Biochemist: The target is a CheY-like response regulator receiver domain protein from Alphaproteobacteria: MAEEDAPLVLYVEDEPAVLELGVSALEEGGFRVASASTGAGAIRQLETPDAAFAALVTDIDLGDNSSGWEVARRARELFPDLPVVYVSGGSAHEWASRGVPGSVMLTKPFALAQLVVAVSNATLERPGPGG

The starting nanobody, numbered sequentially along its chain, is: QVQLVESGGGLVQAGGSLRLSCAASGIISFLLYMAWYRQDPGKQRALVARIMLAGYTAYDDSVKGRFTISRDNAKNTVHLQMNSLKPEDTAVYYCNAWDALEMEHYWGQGTQVTVSS

Predicted starting complex, target first:
Amino acid sequence: MAEEDAPLVLYVEDEPAVLELGVSALEEGGFRVASASTGAGAIRQLETPDAAFAALVTDIDLGDNSSGWEVARRARELFPDLPVVYVSGGSAHEWASRGVPGSVMLTKPFALAQLVVAVSNATLERPGPGG
Amino acid sequence: QVQLVESGGGLVQAGGSLRLSCAASGIISFLLYMAWYRQDPGKQRALVARIMLAGYTAYDDSVKGRFTISRDNAKNTVHLQMNSLKPEDTAVYYCNAWDALEMEHYWGQGTQVTVSS
Repeated sequence: MAEEDAPLVLYVEDEPAVLELGVSALEEGGFRVASASTGAGAIRQLETPDAAFAALVTDIDLGDNSSGWEVARRARELFPDLPVVYVSGGSAHEWASRGVPGSVMLTKPFALAQLVVAVSNATLERPGPGG
Repeated sequence: QVQLVESGGGLVQAGGSLRLSCAASGIISFLLYMAWYRQDPGKQRALVARIMLAGYTAYDDSVKGRFTISRDNAKNTVHLQMNSLKPEDTAVYYCNAWDALEMEHYWGQGTQVTVSS
């Protein structure tokens, strides 16, 4: 129908049930969503030659050997203006020092509406359509 | 809580143009997207065009290149410029808005578009 025109969000979350709910909410809001359950998987998608994401949503604690801090840092190396929304289950004290510039933080538990609004606002802050 | 009022429908000859307008009023919080749907008798409403707050648009393939959706975020209005109209564009057109904070759809009452050959 119109998938090529909808903004694509990369959503990184290692808990499948949380990921499914967030994807569904973002899709209801008109976004397309690519998902990753690990930081390495997310970075691989970011490094795909035709990657064109409008925003990154990443849980900070991704389990095993990866973190949302690393995912976001790599994303900004590849796409310097890419909006980033971090999601955290704990205190976000590290965000001030480790968060990429201009990013926002959502603290778990959050309402699905908060996720959709945060992503929408992030895409508004980018210059021009096409993101 | 949100009311949508459509205008601009009517009767037009094939090849003509119409401009549909829709204004949102009431208690408005976060209209992430606004859209136009059409409904044919006995069928479910089908998306014609959608525009997000940031300006991203989506169109049904049958109207690409002929219809243009636009919105004025300050006035909470959405428009559908319908050019090169065909008899198959005849339908009731509904304005739709999706509020991200309420996670709810709002609908207008519909406006008839009739394209004669």

Structural biologist: All the structures and binding effects we discuss are computed, not measured.

Biochemist: Is the Ala58Leu mutant worse at binding than the starting nanobody?

Structural biologist: No, it's predicted to be better. In the binder's CDR2, Ala58 only grazes target Ala2 and Asp5, whereas leucine rests against Ala2. The longer side chain probably reaches the target's N-terminus more easily. This mutant becomes the running best.

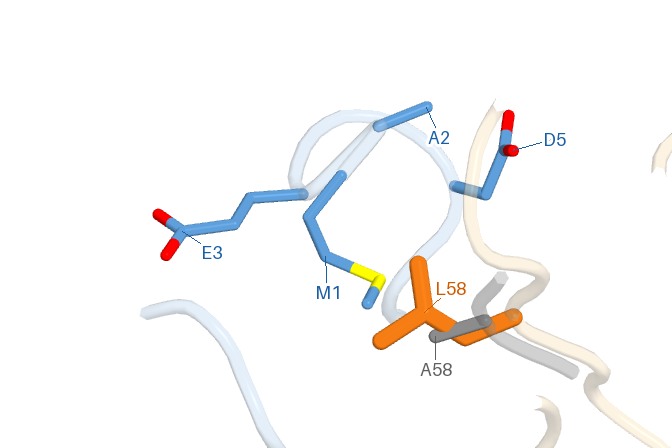
Ala58Leu near target Met1, Ala2, Glu3 and Asp5, with the old side chain gray, the new one orange and target residues blue. Throughout, dashed lines are the polar contacts of just the one model drawn; a bond that most other predictions lack is treated as absent in the text.

Biochemist: Would adding Phe30Leu and Ala100Leu make binding worse or better?

Structural biologist: Far worse, by prediction. Beforehand, Phe30 in CDR1 lies against target Val117, Ser120 and Asn121, while Ala100 in CDR3 brushes Ala113, Val116 and Val117 on the same helix. The mutant can't be placed reliably, so there are no new contacts to interpret, and neither mutation can be blamed alone. Both are dropped.

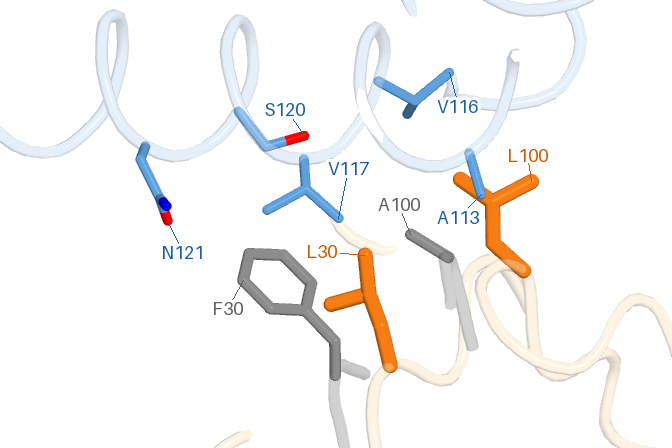
Phe30Leu and Ala100Leu with target Ala113, Val116, Val117, Ser120 and Asn121.

Biochemist: Does Leu53Gly bind less or more avidly than the running best?

Structural biologist: Less avidly in the model. Leu53 in CDR2 nestles against target Leu124, which glycine hardly reaches. A backbone hydrogen bond appears between binder Ala54 and target Gly128, but apparently doesn't make up for the lost hydrophobic contact. Leucine stays.

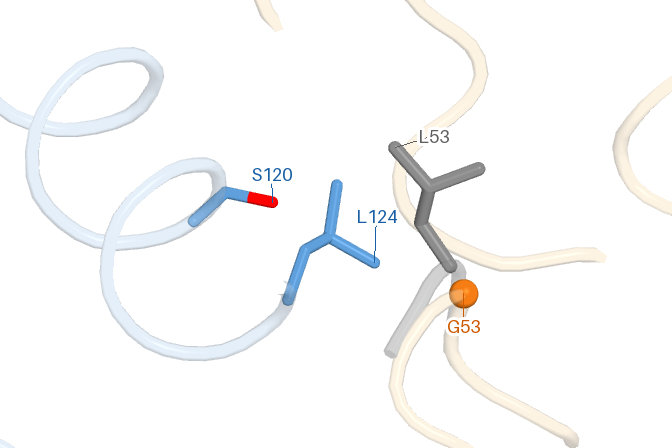
Leu53Gly beside target Ser120 and Leu124.

Biochemist: Do Leu32Asp and Tyr56His together impair binding?

Structural biologist: Yes, predicted binding is severely impaired, and neither is kept. Leu32 in CDR1 contacts target Gly29 and Ser120, and Tyr56 in CDR2 contacts target Pro7, Gly128 and Pro129. No trustworthy arrangement emerges for the mutant. Burying a charge in place of leucine could be costly, though the histidine may also contribute.

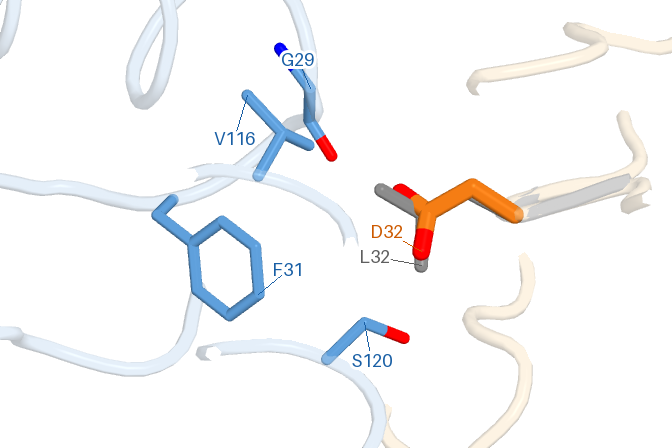
Leu32Asp, overlaid on the earlier design's pose, with target Gly29, Phe31, Val116 and Ser120.

Biochemist: What do Phe30Asn and Leu101Ala do to binding?

Structural biologist: They're predicted to strengthen it. Binder Asn30 only skims target Val117, Ser120 and Asn121, where phenylalanine sits snugly. In CDR3, Leu101 leans on target Val117, while alanine just grazes it and Ala113. Meanwhile, binder Leu32 gains contact with target Phe31. Smaller side chains may let the loops settle differently, but I can't separate their contributions. Both carry forward.

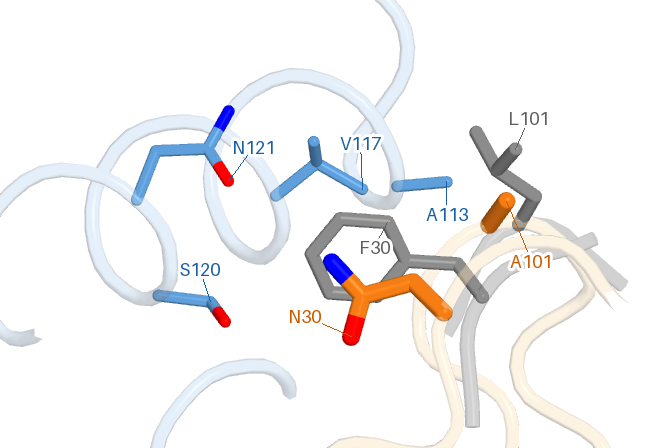
Phe30Asn and Leu101Ala with target Ala113, Val117, Ser120 and Asn121.

Biochemist: Is Ala54Ser worse at binding than the running best?

Structural biologist: Yes, it's computed to be worse. Ala54 in CDR2 touches target Thr123 and Leu124 and shares a backbone hydrogen bond with Gly128. Serine retains that bond and Thr123 but loses Leu124, while binder Tyr56 picks up target Ala6. A hydroxyl probably suits the neighboring leucine less well than a plain methyl, and alanine stays.

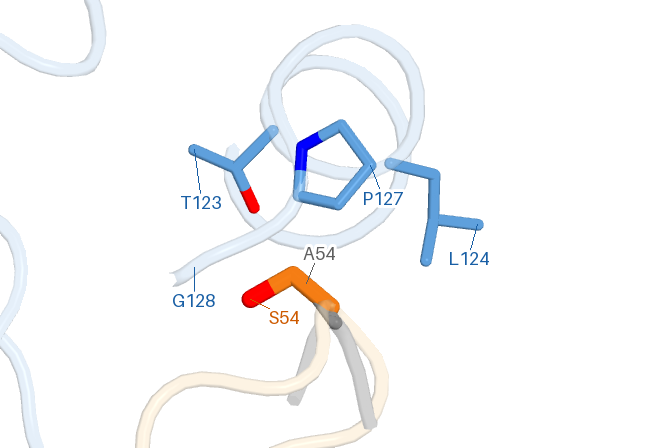
Ala54Ser among target Thr123, Leu124, Pro127 and Gly128.

Biochemist: Would Tyr33Ile make this a worse binder or a better one?

Structural biologist: Better, according to the prediction, and it joins the running best. Both side chains at this CDR1 position lie against target Gly29, so the contacts don't explain the gain.

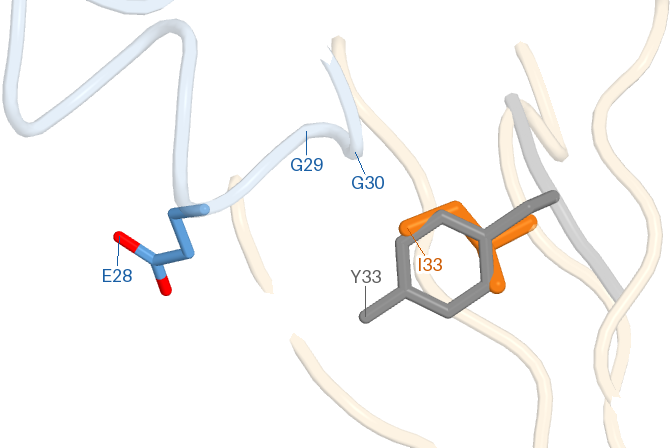
Tyr33Ile next to target Glu28, Gly29 and Gly30.

Biochemist: Does the Arg50Ser mutant bind less or more avidly?

Structural biologist: Much less avidly, by prediction. Arg50 in CDR2 hydrogen-bonds to the backbone of Gly30 in a target loop, and with serine the binder's placement becomes uncertain. Serine is probably too short to span that gap. Arginine is retained.

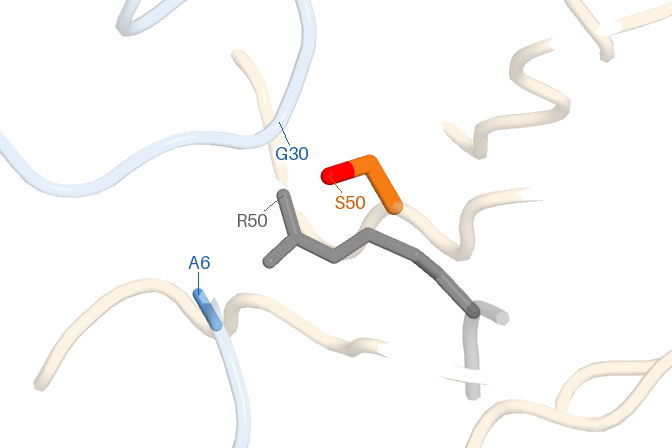
Arg50Ser with target Ala6 and Gly30.

Biochemist: Does Leu32Trp impair binding?

Structural biologist: Yes, modelled binding suffers greatly. Tryptophan keeps leucine's contacts with target Gly29, Phe31 and Ser120, adding Leu124 and a hydrogen bond to the Gly29 backbone. Target Val116 also trades binder Ala100 for Met103. Those contacts don't explain so large a loss, although the bulky ring might strain the fit. More contacts needn't mean a better design, and Leu32 stays.

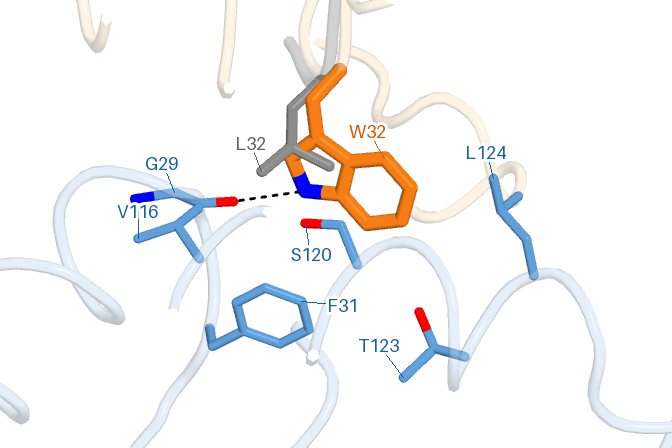
Leu32Trp with target Gly29, Phe31, Val116, Ser120, Thr123 and Leu124.

Biochemist: What happens to binding with Asn30Ser and Leu58Val?

Structural biologist: It's expected to weaken. In the running best, binder Asn30 lightly touches target Val117, Ser120 and Asn121, and binder Leu58 now just brushes target Glu4. Neither shorter replacement holds a consistent contact. Binder Leu32 also loses target Phe31, and binder Ala100 loses target Val116. These peripheral residues may help seat the others, though which mutation matters is unresolved. Neither is kept.

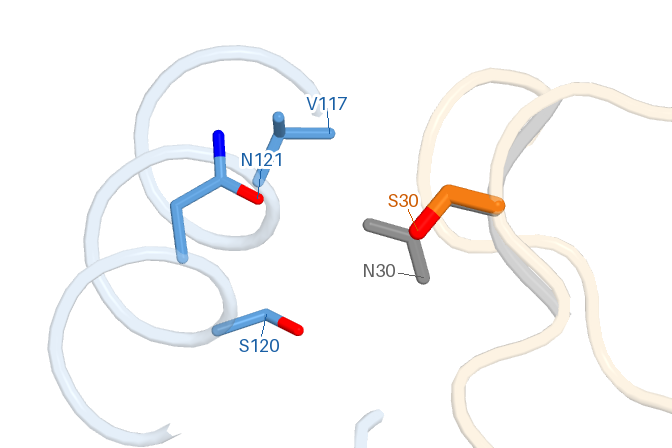
Asn30Ser near target Val117, Ser120 and Asn121.

Biochemist: Is the mutant with Arg50Lys and Met103Tyr worse at binding than the running best?

Structural biologist: Yes, far worse in the prediction. Lysine loses arginine's hydrogen bond to target Gly30 and finds no lasting partner. In CDR3, Met103 fits against target Ala25, Leu112 and Ala113; tyrosine gives up Ala25 but contacts and hydrogen-bonds to Glu28. Binder Leu32 loses target Phe31 too. Positive charge alone seems insufficient to hold the Gly30 bond, but either mutation could cause the decline. Both are discarded.

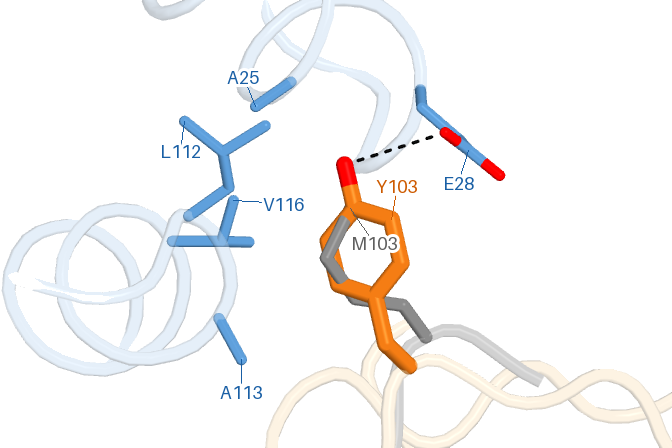
Met103Tyr with target Ala25, Glu28, Leu112, Ala113 and Val116.

Biochemist: Would Ala100Gly make binding worse or better?

Structural biologist: Worse, as computed. Binder Ala100 now sits against target Val116, whereas glycine only skims Ala113, Val116 and Val117. Binder Asn30 gains firmer contact with target Val117, apparently without compensating. Removing the methyl probably costs hydrophobic packing and may loosen the loop. Alanine remains.

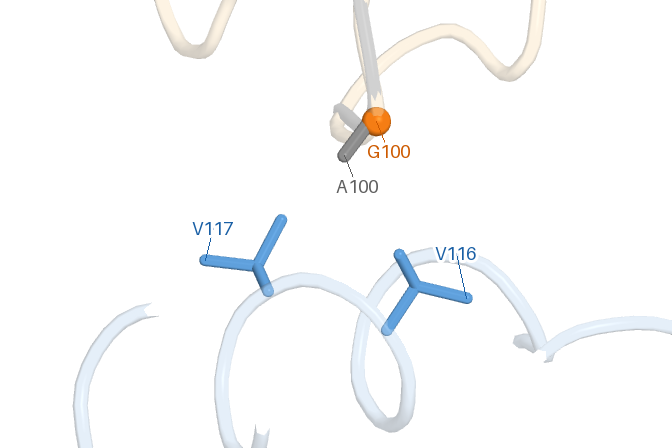
Ala100Gly beside target Val116 and Val117.

Biochemist: With Leu32Lys and Tyr59Phe, does the nanobody bind less or more avidly?

Structural biologist: Far less avidly, the prediction says. Binder Leu32 normally lies against target Gly29, Phe31 and Ser120, while Tyr59 in CDR2 scarcely reaches target Glu4. The mutant has no dependable docked position. As with aspartate, I suspect a charge fits poorly at position 32, but neither charged residue is tested alone. The running best is unchanged.

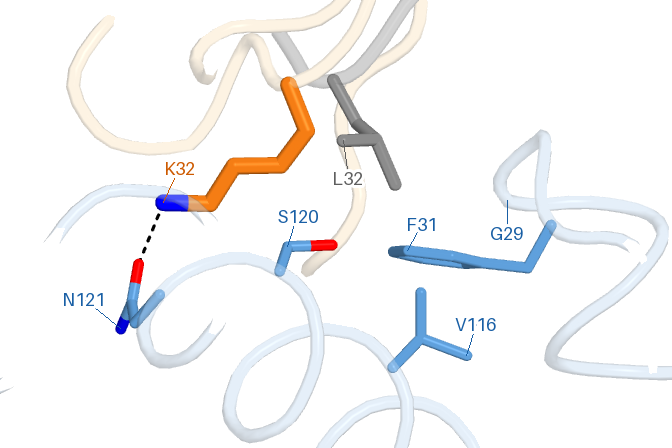
Leu32Lys with target Gly29, Phe31, Val116, Ser120 and Asn121.

Biochemist: Does Trp98Phe impair binding?

Structural biologist: No, predicted binding is about the same. Trp98 in CDR3 covers target Glu28, Gly29 and Val116 and hydrogen-bonds to Glu28. Phenylalanine keeps only the packing against Glu28 and Gly29, while binder Met103 gains target Val116 and loses Leu112. That suggests an aromatic ring can suffice without the hydrogen bond. With no clear gain, tryptophan stays.

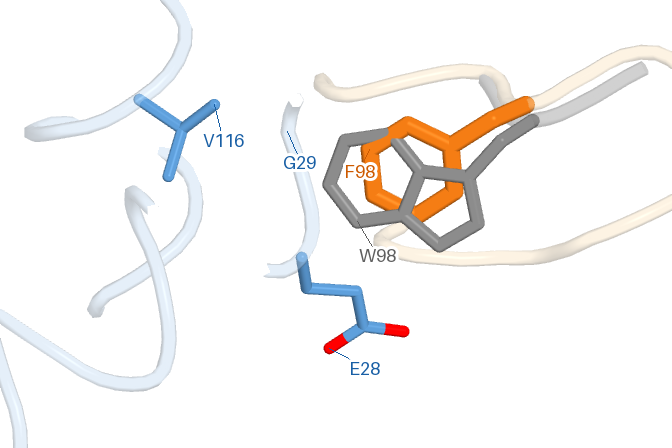
Trp98Phe next to target Glu28, Gly29 and Val116.

Biochemist: What does Ala100Phe do to binding?

Structural biologist: It sharply weakens predicted binding and isn't kept. Binder Ala100 fits against target Val116, but the phenylalanine mutant can't be positioned with confidence. There is probably too little room for the ring, which would also fit the poor result for the pair containing Ala100Leu.

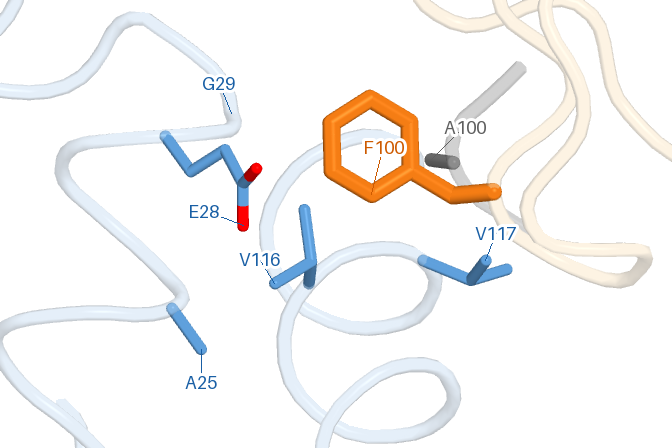
Ala100Phe with target Ala25, Glu28, Gly29, Val116 and Val117.

Biochemist: Which design is best overall?

Structural biologist: The one carrying Phe30Asn, Tyr33Ile, Ala58Leu and Leu101Ala. It's predicted to bind far better than the starting nanobody, with a confidently modelled interface. Its sequence is: QVQLVESGGGLVQAGGSLRLSCAASGIISNLLIMAWYRQDPGKQRALVARIMLAGYTLYDDSVKGRFTISRDNAKNTVHLQMNSLKPEDTAVYYCNAWDAAEMEHYWGQGTQVTVSS

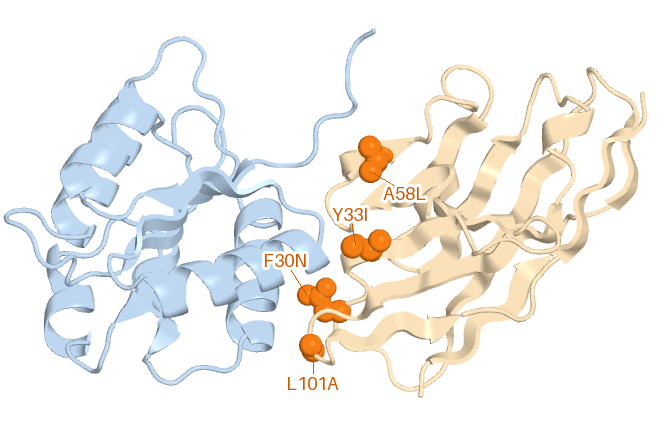
The final complex, with the target pale blue, the binder pale orange and side chains that differ from the start as orange spheres.

Biochemist: What does this target want from a binder?

Structural biologist: The predictions favor closely fitted hydrophobic side chains against its helices and adjoining loops. Binder Leu32 meets target Gly29, Phe31 and Ser120, and isoleucine outperforms tyrosine at binder position 33. Leu53 and a small, nonpolar Ala54 suit the patch around target Leu124. Against target Val116, binder position 100 favors alanine over both glycine and phenylalanine.

They also favor arginine at binder position 50 to reach the target's Gly30 backbone, and accept either tryptophan or phenylalanine at 98. Binder Met52 contacts target Pro7, Gly30 and Phe31, with binder Tyr56 also on Pro7. Binder Met103 meets target Ala25, Leu112 and Ala113, and framework Lys64 forms a salt bridge with target Glu4. None of these last four binder residues is mutated alone, so their preferences remain open.

At the edges, the predictions favor binder Leu58 and the pairing of Asn30 with Ala101. They argue against extra bulk at 32 or 100, trimming 50 to serine or 53 to glycine, a hydroxyl at 54 and, less certainly, charge at 32.